The starting design is a nanobody that sits against a DUF4440 domain-containing protein from Bacteroidota, holding it mainly through CDR3. Every structure and every effect on binding described here is computed, not measured.

Target: MKRFAILFTVILAFTSTVQAQTTEDSVKITINQLFEGMKNADTVLLKSAFTDDPILQTVATNKKKQVYIKSDKFKDFVKFIGDQKVGEADERVEFETIRIDGPLAMVWAPYQFYYKGKFHHCGVNSFQLVRIDNNWKIQYLIDTRQKDCNK

Starting design: DVQLVESGGGLVQPGGSLRLSCAASGFTFSSYEMGWFRQAPGKEREFIGAIRRSADSIFYAVSEKGRFTISRDNSKNTLYLQMNSLRPEDTAVYYCAAVNSWFGVGDDFDYWGQGTLVTVSS

Predicted starting complex, target first:
Amino acid sequence: MKRFAILFTVILAFTSTVQAQTTEDSVKITINQLFEGMKNADTVLLKSAFTDDPILQTVATNKKKQVYIKSDKFKDFVKFIGDQKVGEADERVEFETIRIDGPLAMVWAPYQFYYKGKFHHCGVNSFQLVRIDNNWKIQYLIDTRQKDCNK
Amino acid sequence: DVQLVESGGGLVQPGGSLRLSCAASGFTFSSYEMGWFRQAPGKEREFIGAIRRSADSIFYAVSEKGRFTISRDNSKNTLYLQMNSLRPEDTAVYYCAAVNSWFGVGDDFDYWGQGTLVTVSS
Repeated sequence: MKRFAILFTVILAFTSTVQAQTTEDSVKITINQLFEGMKNADTVLLKSAFTDDPILQTVATNKKKQVYIKSDKFKDFVKFIGDQKVGEADERVEFETIRIDGPLAMVWAPYQFYYKGKFHHCGVNSFQLVRIDNNWKIQYLIDTRQKDCNK
Repeated sequence: DVQLVESGGGLVQPGGSLRLSCAASGFTFSSYEMGWFRQAPGKEREFIGAIRRSADSIFYAVSEKGRFTISRDNSKNTLYLQMNSLRPEDTAVYYCAAVNSWFGVGDDFDYWGQGTLVTVSS
């Protein structure tokens, strides 16, 4: 009886220190897998954060101050990251807003991008995620970019 | 380490031609958009033109259209500027520039060469 009580106390202490995962935390895990994949040049981890054929876009401005959309192929992004050295592509985000409706999530995440140890640009990431087979996957990422944001 | 090294500058007479080269190293050249700029003495740096990764999209400044041709050879990691019908006002230091397509900000270029001097005089 005391041996079962000791084991039960250890199980309760272990379970009482484990923080419960929220649906928001599970969305953040997927997005953090993207940035860990980038930072570590880990294309397997990087790809695990996405659906099979995601949309990657940037809102850009030309020299005439006209806004346009720049689209990129996911396979080319994966290749670029795989060609980097560990630590070279370092994107740092804040999860400002997360909204979830069943298998759909959106995330508004301001970011700073560091390349080869130097600040490069900042902006906002706008993510759309879908829960497929109980896993959150990025289907759509569009961002903004600017250089005058850390000062 | 990213390096861009221009070459092919020199003295040329009006009406002559020059071909400038920009040798690139320290990055995956085929992942970068490339451009040419120039700076005449006492003037601001002037955009000449830019070329996309696949060499299928080239943009020229309106003033340089028809005399200058930009090309790239991704197998040699080299950007080119062919300048024809040169005029004294083309005298400048010519710079190549590069930006990665994946993290470029607007029309900005992140990396710059040291420049090569072109002098057009009789």

Numbering runs sequentially along each chain, not by an antibody scheme. The binder's Trp102 and Phe103 lie against an aromatic patch around target Phe80, Val105 rests on His121 and Arg145 to Lys147, and the loop's backbone hydrogen-bonds to Arg145. In CDR1, Glu33 pairs with target Lys70. Below, replaced residues are always the binder's, and the partners they touch are the target's.

The first mutant combines Ser57Asn in CDR2 with Phe103Leu in CDR3. Ser57 has no stable partner, while Phe103 touches Phe80, Phe113, Tyr115 and His120. Predicted binding is greatly improved, and this becomes the running best. Leu103 keeps the same neighbors, Asn57 makes no lasting contact, and binder Arg52 gains a hydrogen bond to Tyr68. Leucine may fit the aromatic patch more easily, but neither replacement is tested alone.

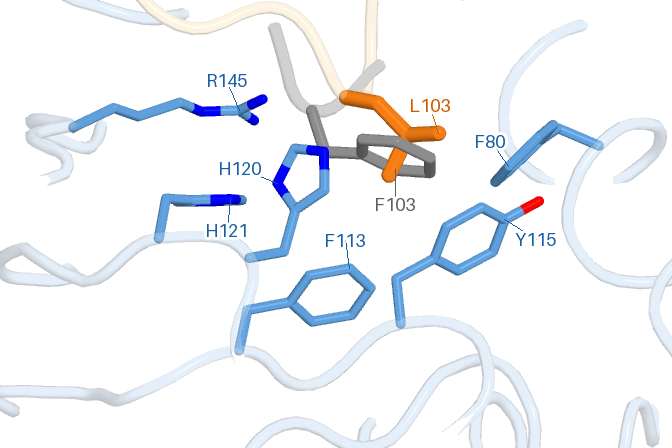
Phe103Leu, with the old side chain gray, the new one orange, and target residues including Phe80, Phe113, Tyr115 and His120 blue. Only one of the repeated predictions is pictured each time, with dashes for its possible hydrogen bonds; only those that persist from model to model count as bonds in the text.

Gly104Gln and Asp108Asn alter CDR3, where the glycine backbone bonds to Lys70 and Arg145 and the aspartate touches Lys147. The mutant scores below the running best. Gln104 still bonds to both partners, but Asn108 disengages and binder Glu33 loses its salt bridge to Lys70. Crowding by glutamine or the missing charge could be responsible.

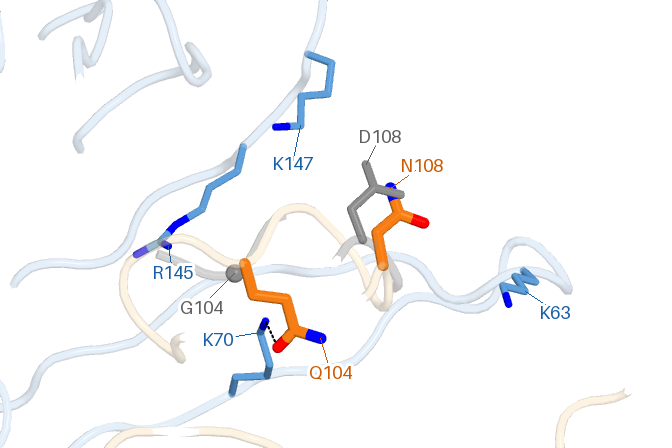
Gly104Gln and Asp108Asn with target Lys63, Lys70, Arg145 and Lys147.

Earlier in that loop, Asn100Thr and Ser101Pro replace an asparagine lying against Phe80 and a serine bonded to Lys70 and Asp72. A large predicted loss follows. The binder cannot be placed reliably, so there are no new contacts to read. Proline lacks an amide hydrogen and restricts the backbone, which might disrupt the loop.

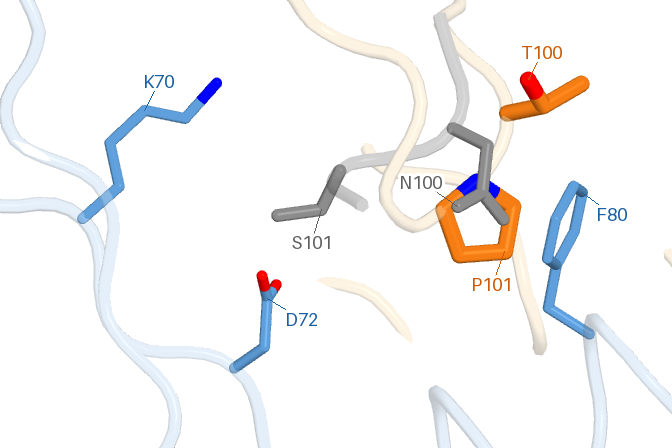
Asn100Thr and Ser101Pro with target Lys70, Asp72 and Phe80.

Arg52Met replaces the CDR2 arginine that touches and hydrogen-bonds to Tyr68. The predicted effect is positive, and the replacement is carried forward. Met52 lies against both Tyr68 and Lys70, while binder Phe59 gains contact with Gln66. A neutral, flexible chain probably suits a site beside a lysine better than another positive charge does.

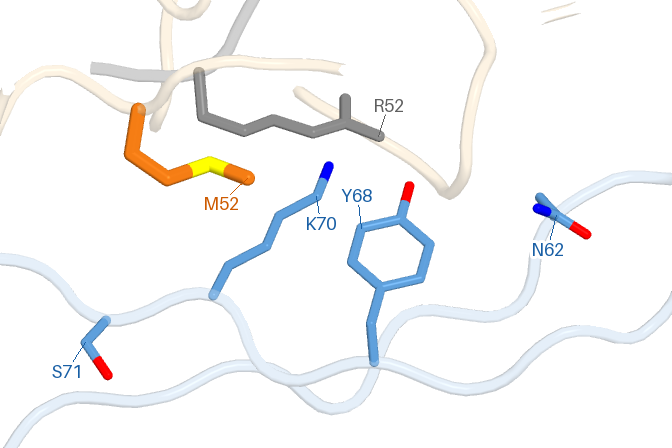
Arg52Met with target Tyr68 and Lys70.

Phe59Met changes the CDR2 ring resting on Gln66 and Tyr68. It is computed to be strongly unfavorable. Methionine reaches Tyr68 and Asn62 but leaves Gln66, which also loses its hydrogen bond to the backbone of binder Ala61. The flat ring may hold this target strand against the framework.

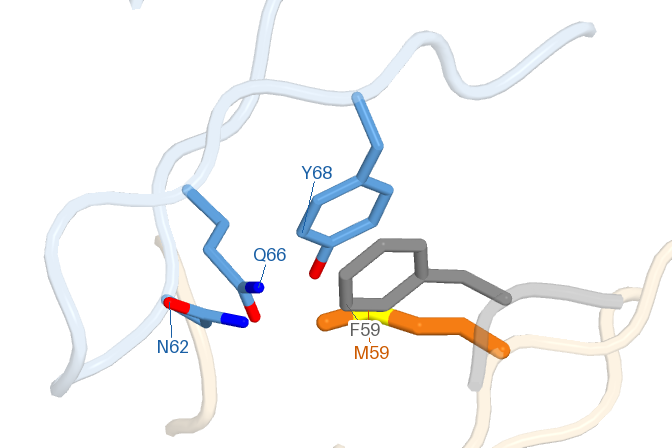
Phe59Met with target Asn62, Gln66 and Tyr68.

Next, Trp102Phe is paired with Gly104Ala. The tryptophan touches Leu56, Asp72, Asp76, Phe77 and Phe80, and both positions bond to Arg145 through their backbones. Predicted binding is essentially unchanged, so the running best stays. Phe102 retains all these partners except Leu56, and both backbone bonds survive, suggesting that a smaller ring and an added methyl are tolerated.

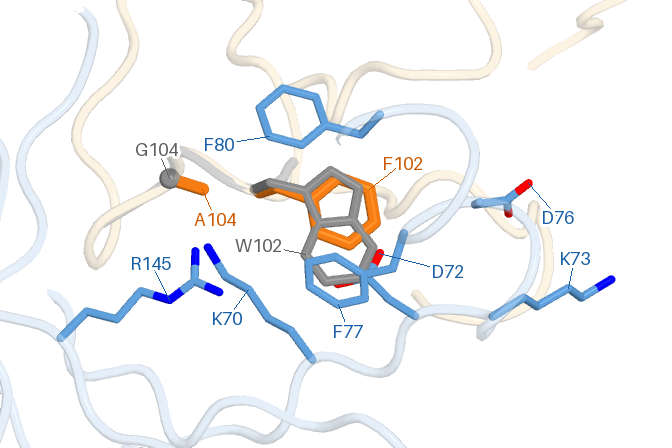
Trp102Phe and Gly104Ala with target Asp76, Phe77, Phe80 and Arg145.

Asn57Trp enlarges a CDR2 residue that now hydrogen-bonds to the backbone of Ser71. Predicted binding is reduced. Tryptophan spreads over Tyr68, Ile69 and Lys70 and bonds to the Ile69 backbone instead. The contacts do not explain the loss, and they show that touching more of the target is no guarantee of a gain.

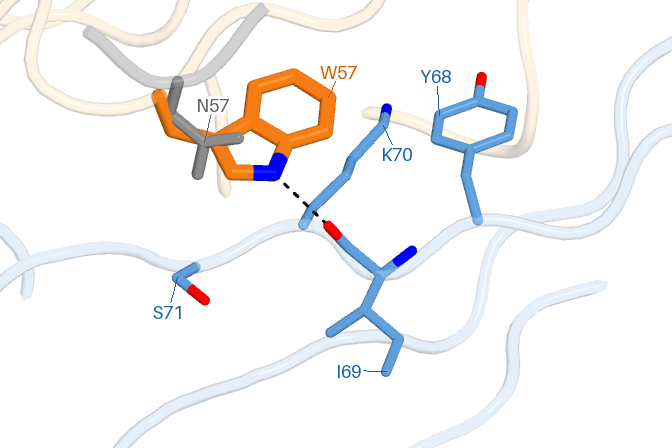
Asn57Trp with target Tyr68, Ile69, Lys70 and Ser71.

Phe59Leu with Asp108Ser replaces both the ring on Gln66 and Tyr68 and an aspartate now paired with Lys63. This mutant scores far below the running best. Leu59 touches only Tyr68, and the bond from binder Ala61 to Gln66 disappears again. Lys63 also loses its salt bridges to binder positions 107 and 108, so either replacement could contribute.

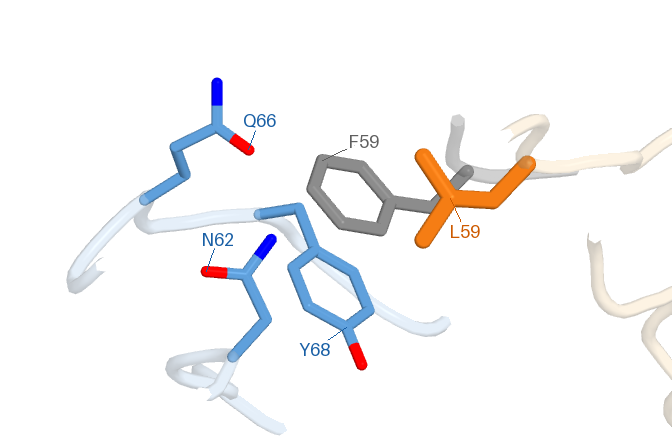
Phe59Leu with target Asn62, Gln66 and Tyr68.

Phe59Val puts a short, branched side chain at the same site on Gln66 and Tyr68. The predicted loss is large. Valine keeps only Tyr68, and the Ala61 bond and both Lys63 bridges go. Hydrophobicity alone seems insufficient, since methionine, leucine and valine all let go of Gln66.

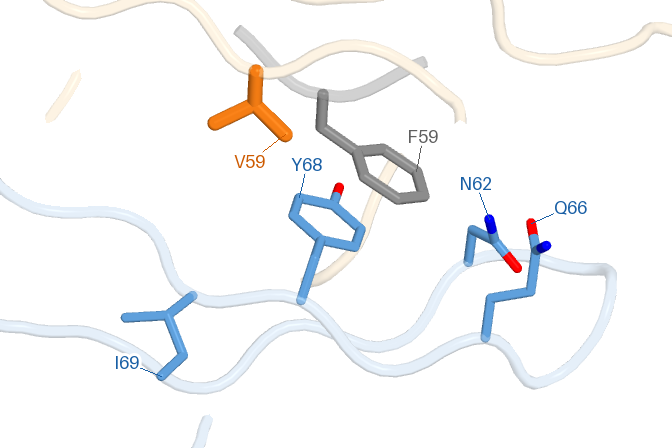
Phe59Val with target Gln66, Tyr68 and Ile69.

Another mutant joins Met52Leu to Trp102Phe. Met52 touches Tyr68 and Lys70, and Trp102 sits against the helix carrying Phe77 and Phe80. The predicted effect is negative. Leu52 keeps Lys70 but loses Tyr68, while Phe102 gives up Leu56. Because Trp102Phe was tolerated earlier, suspicion falls on leucine's shorter, branched shape.

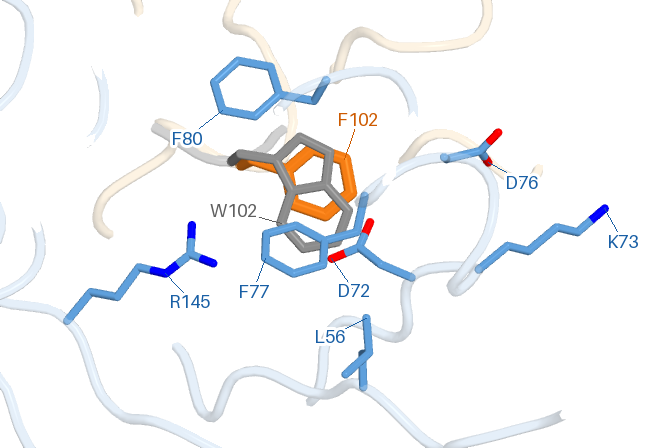
Trp102Phe with target Leu56, Asp76, Phe77 and Phe80.

Arg53Gly and Val105Gly remove two side chains: a CDR2 arginine paired with Asp76, and the CDR3 valine on His121 and Arg145 to Lys147. The mutant scores about level with the running best and is not kept. Gly53 has no stable partner, Gly105 only grazes Lys70, and the Lys63 bridges vanish, although binder Thr28 picks up Lys79. Why so much can be shed is unclear from the contacts.

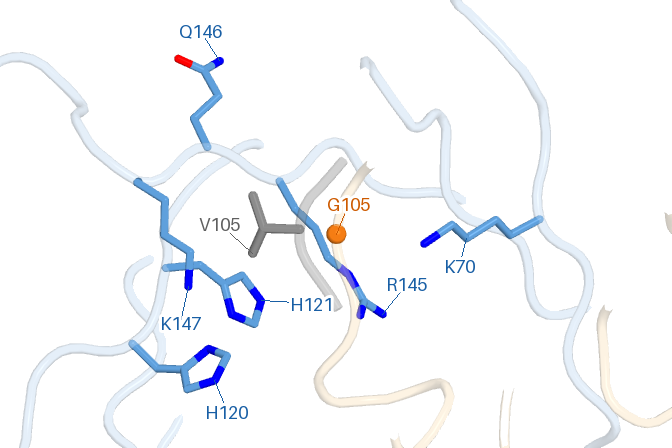
Val105Gly with target His121, Arg145, Gln146 and Lys147.

Asn57Ser restores the original serine where asparagine bonds to Ser71, accompanied by Trp102Phe at the site on Phe77 and Phe80. The predicted effect is neutral. Ser57 just brushes Ser71, and Phe102 again loses only Leu56. The asparagine's bond appears dispensable, which hints that Phe103Leu mattered more in the first mutant.

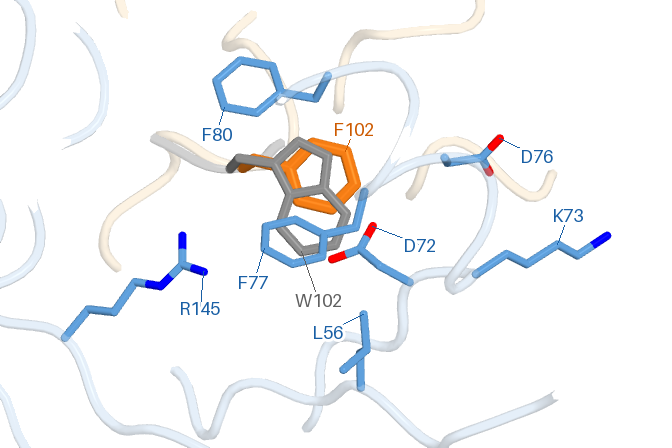
Trp102Phe with target Leu56, Asp72, Phe77 and Phe80.

In CDR3, Asn100Leu and Gly106Tyr change the asparagine on Phe80 and a glycine whose backbone bonds to Tyr68 and Lys70. The pair is computed to be unfavorable. Leu100 still touches Phe80, whereas Tyr106 trades those bonds for contact with Thr61 and Gln146, and the Lys63 bridges are lost. Glycine may be what lets this stretch approach the target closely.

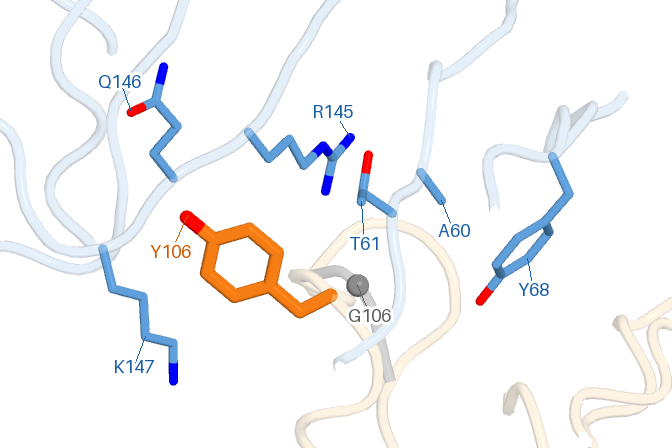
Gly106Tyr with target Thr61, Tyr68 and Gln146.

Trp102Phe now appears alone, replacing the indole that reaches from Leu56 to Phe80. Predicted binding is about the same. Phe102 holds Phe77, Phe80 and the backbone bond to Arg145, so tryptophan's additional contacts seem to add little.

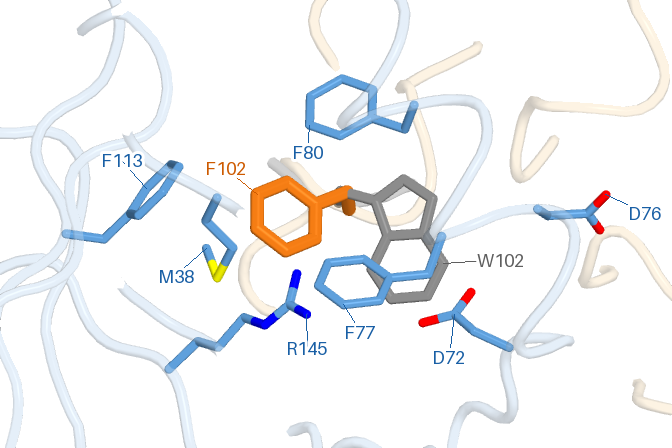
Trp102Phe with target Phe77, Phe80, Phe113 and Arg145.

Leu103Thr and Asp107Glu alter the leucine against Phe113, Tyr115 and His120 and the aspartate that touches Asn62 and pairs with Lys63. Predicted binding is sharply reduced. No dependable binding arrangement emerges. A small polar threonine may suit the aromatic patch poorly, though the longer acid could also be at fault.

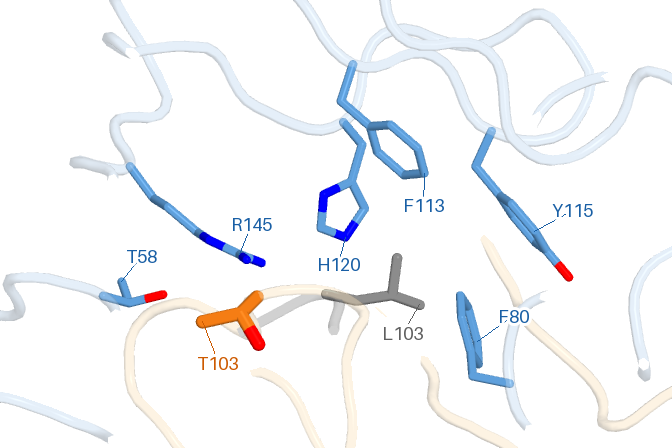
Leu103Thr with target Phe113, Tyr115 and His120.

Asp108Gly removes one of the CDR3 carboxylates paired with Lys63. The result is a predicted loss. Gly108 has no lasting contact, and neighboring Asp107 loses its own bridge to Lys63. Those bridges also vanished in the neutral double-glycine mutant, so overall charge or loop flexibility may matter more than the pairings themselves.

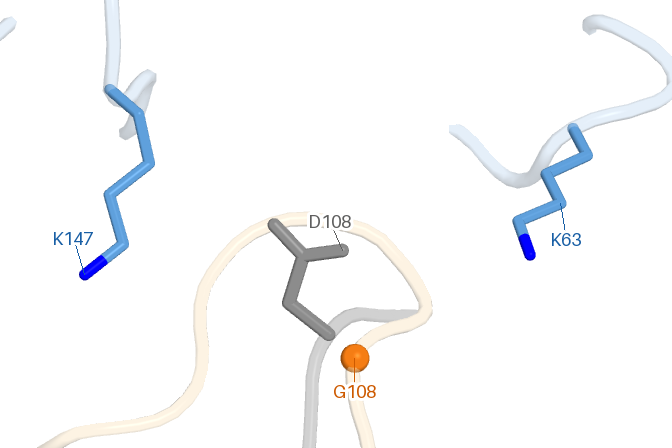
Asp108Gly with target Lys63 and Lys147.

Arg53Phe exchanges the arginine paired with Asp76 for an aromatic ring. There is no clear predicted change, and the running best stands. Phe53 lies against Asp72 and Asp76. Together with the glycine variant, this suggests that the salt bridge contributes little.

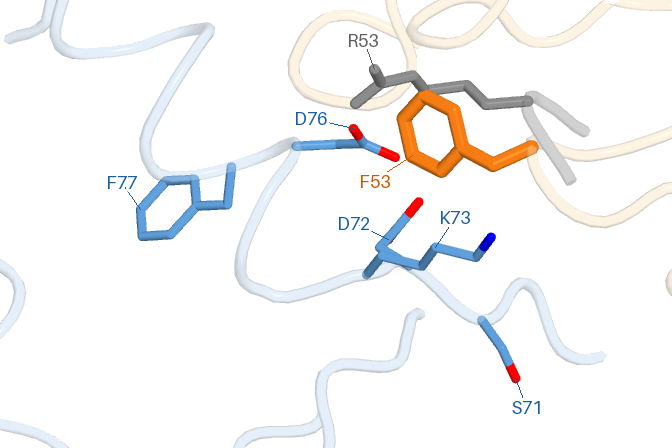
Arg53Phe with target Asp72 and Asp76.

Trp102Leu and Gly104Ala replace the tryptophan on Phe77 and Phe80 and the glycine bonded to Arg145. The mutant scores above the running best and takes its place. Leu102 keeps Phe80 but now meets Gln84, Ala89 and Phe113, both backbone bonds to Arg145 persist, and binder Ser31 reaches Phe80 and Gln84. Leucine may settle where the rings do not. Gly104Ala brought no gain alongside Phe102, but a contribution here cannot be excluded.

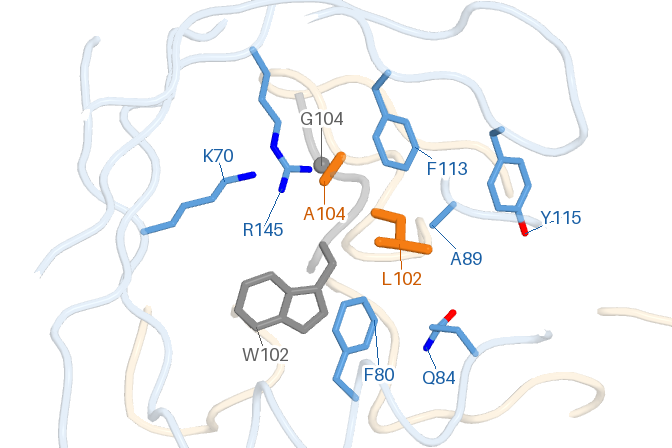
Trp102Leu and Gly104Ala with target Phe80, Gln84, Ala89, Phe113 and Arg145.

This is the best design overall. It carries Arg52Met, Ser57Asn, Trp102Leu, Phe103Leu and Gly104Ala, has a confidently modelled interface, and shows a large predicted gain over the start.

Final design: DVQLVESGGGLVQPGGSLRLSCAASGFTFSSYEMGWFRQAPGKEREFIGAIMRSADNIFYAVSEKGRFTISRDNSKNTLYLQMNSLRPEDTAVYYCAAVNSLLAVGDDFDYWGQGTLVTVSS

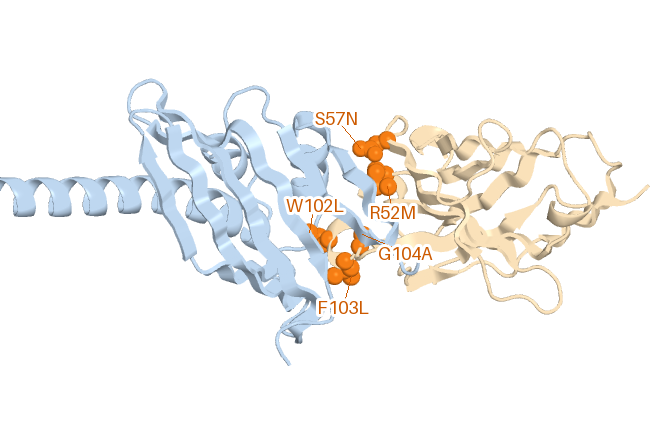
The final complex, with the target pale blue, the binder pale orange, and side chains that differ from the start as orange spheres.

Against this target, the predictions favor a CDR3 that places medium-sized hydrophobic side chains, leucines at 102 and 103, on the patch formed by target Phe80, Phe113, Tyr115 and His120, while its backbone bonds to Arg145. They favor keeping binder position 104 small, glycine at 106, and aspartates at 107 and 108 near target Lys63. In CDR2, phenylalanine at 59 against target Gln66 and Tyr68 is the clearest preference, followed by methionine at 52 beside Lys70. Binder positions 53 and 105 appear more forgiving. The predictions argue against aliphatic residues at 59, tryptophan at 57 and glycine at 108 and, on the weaker evidence of paired replacements, against proline at 101, a polar residue at 103, and bulk at 104 or 106.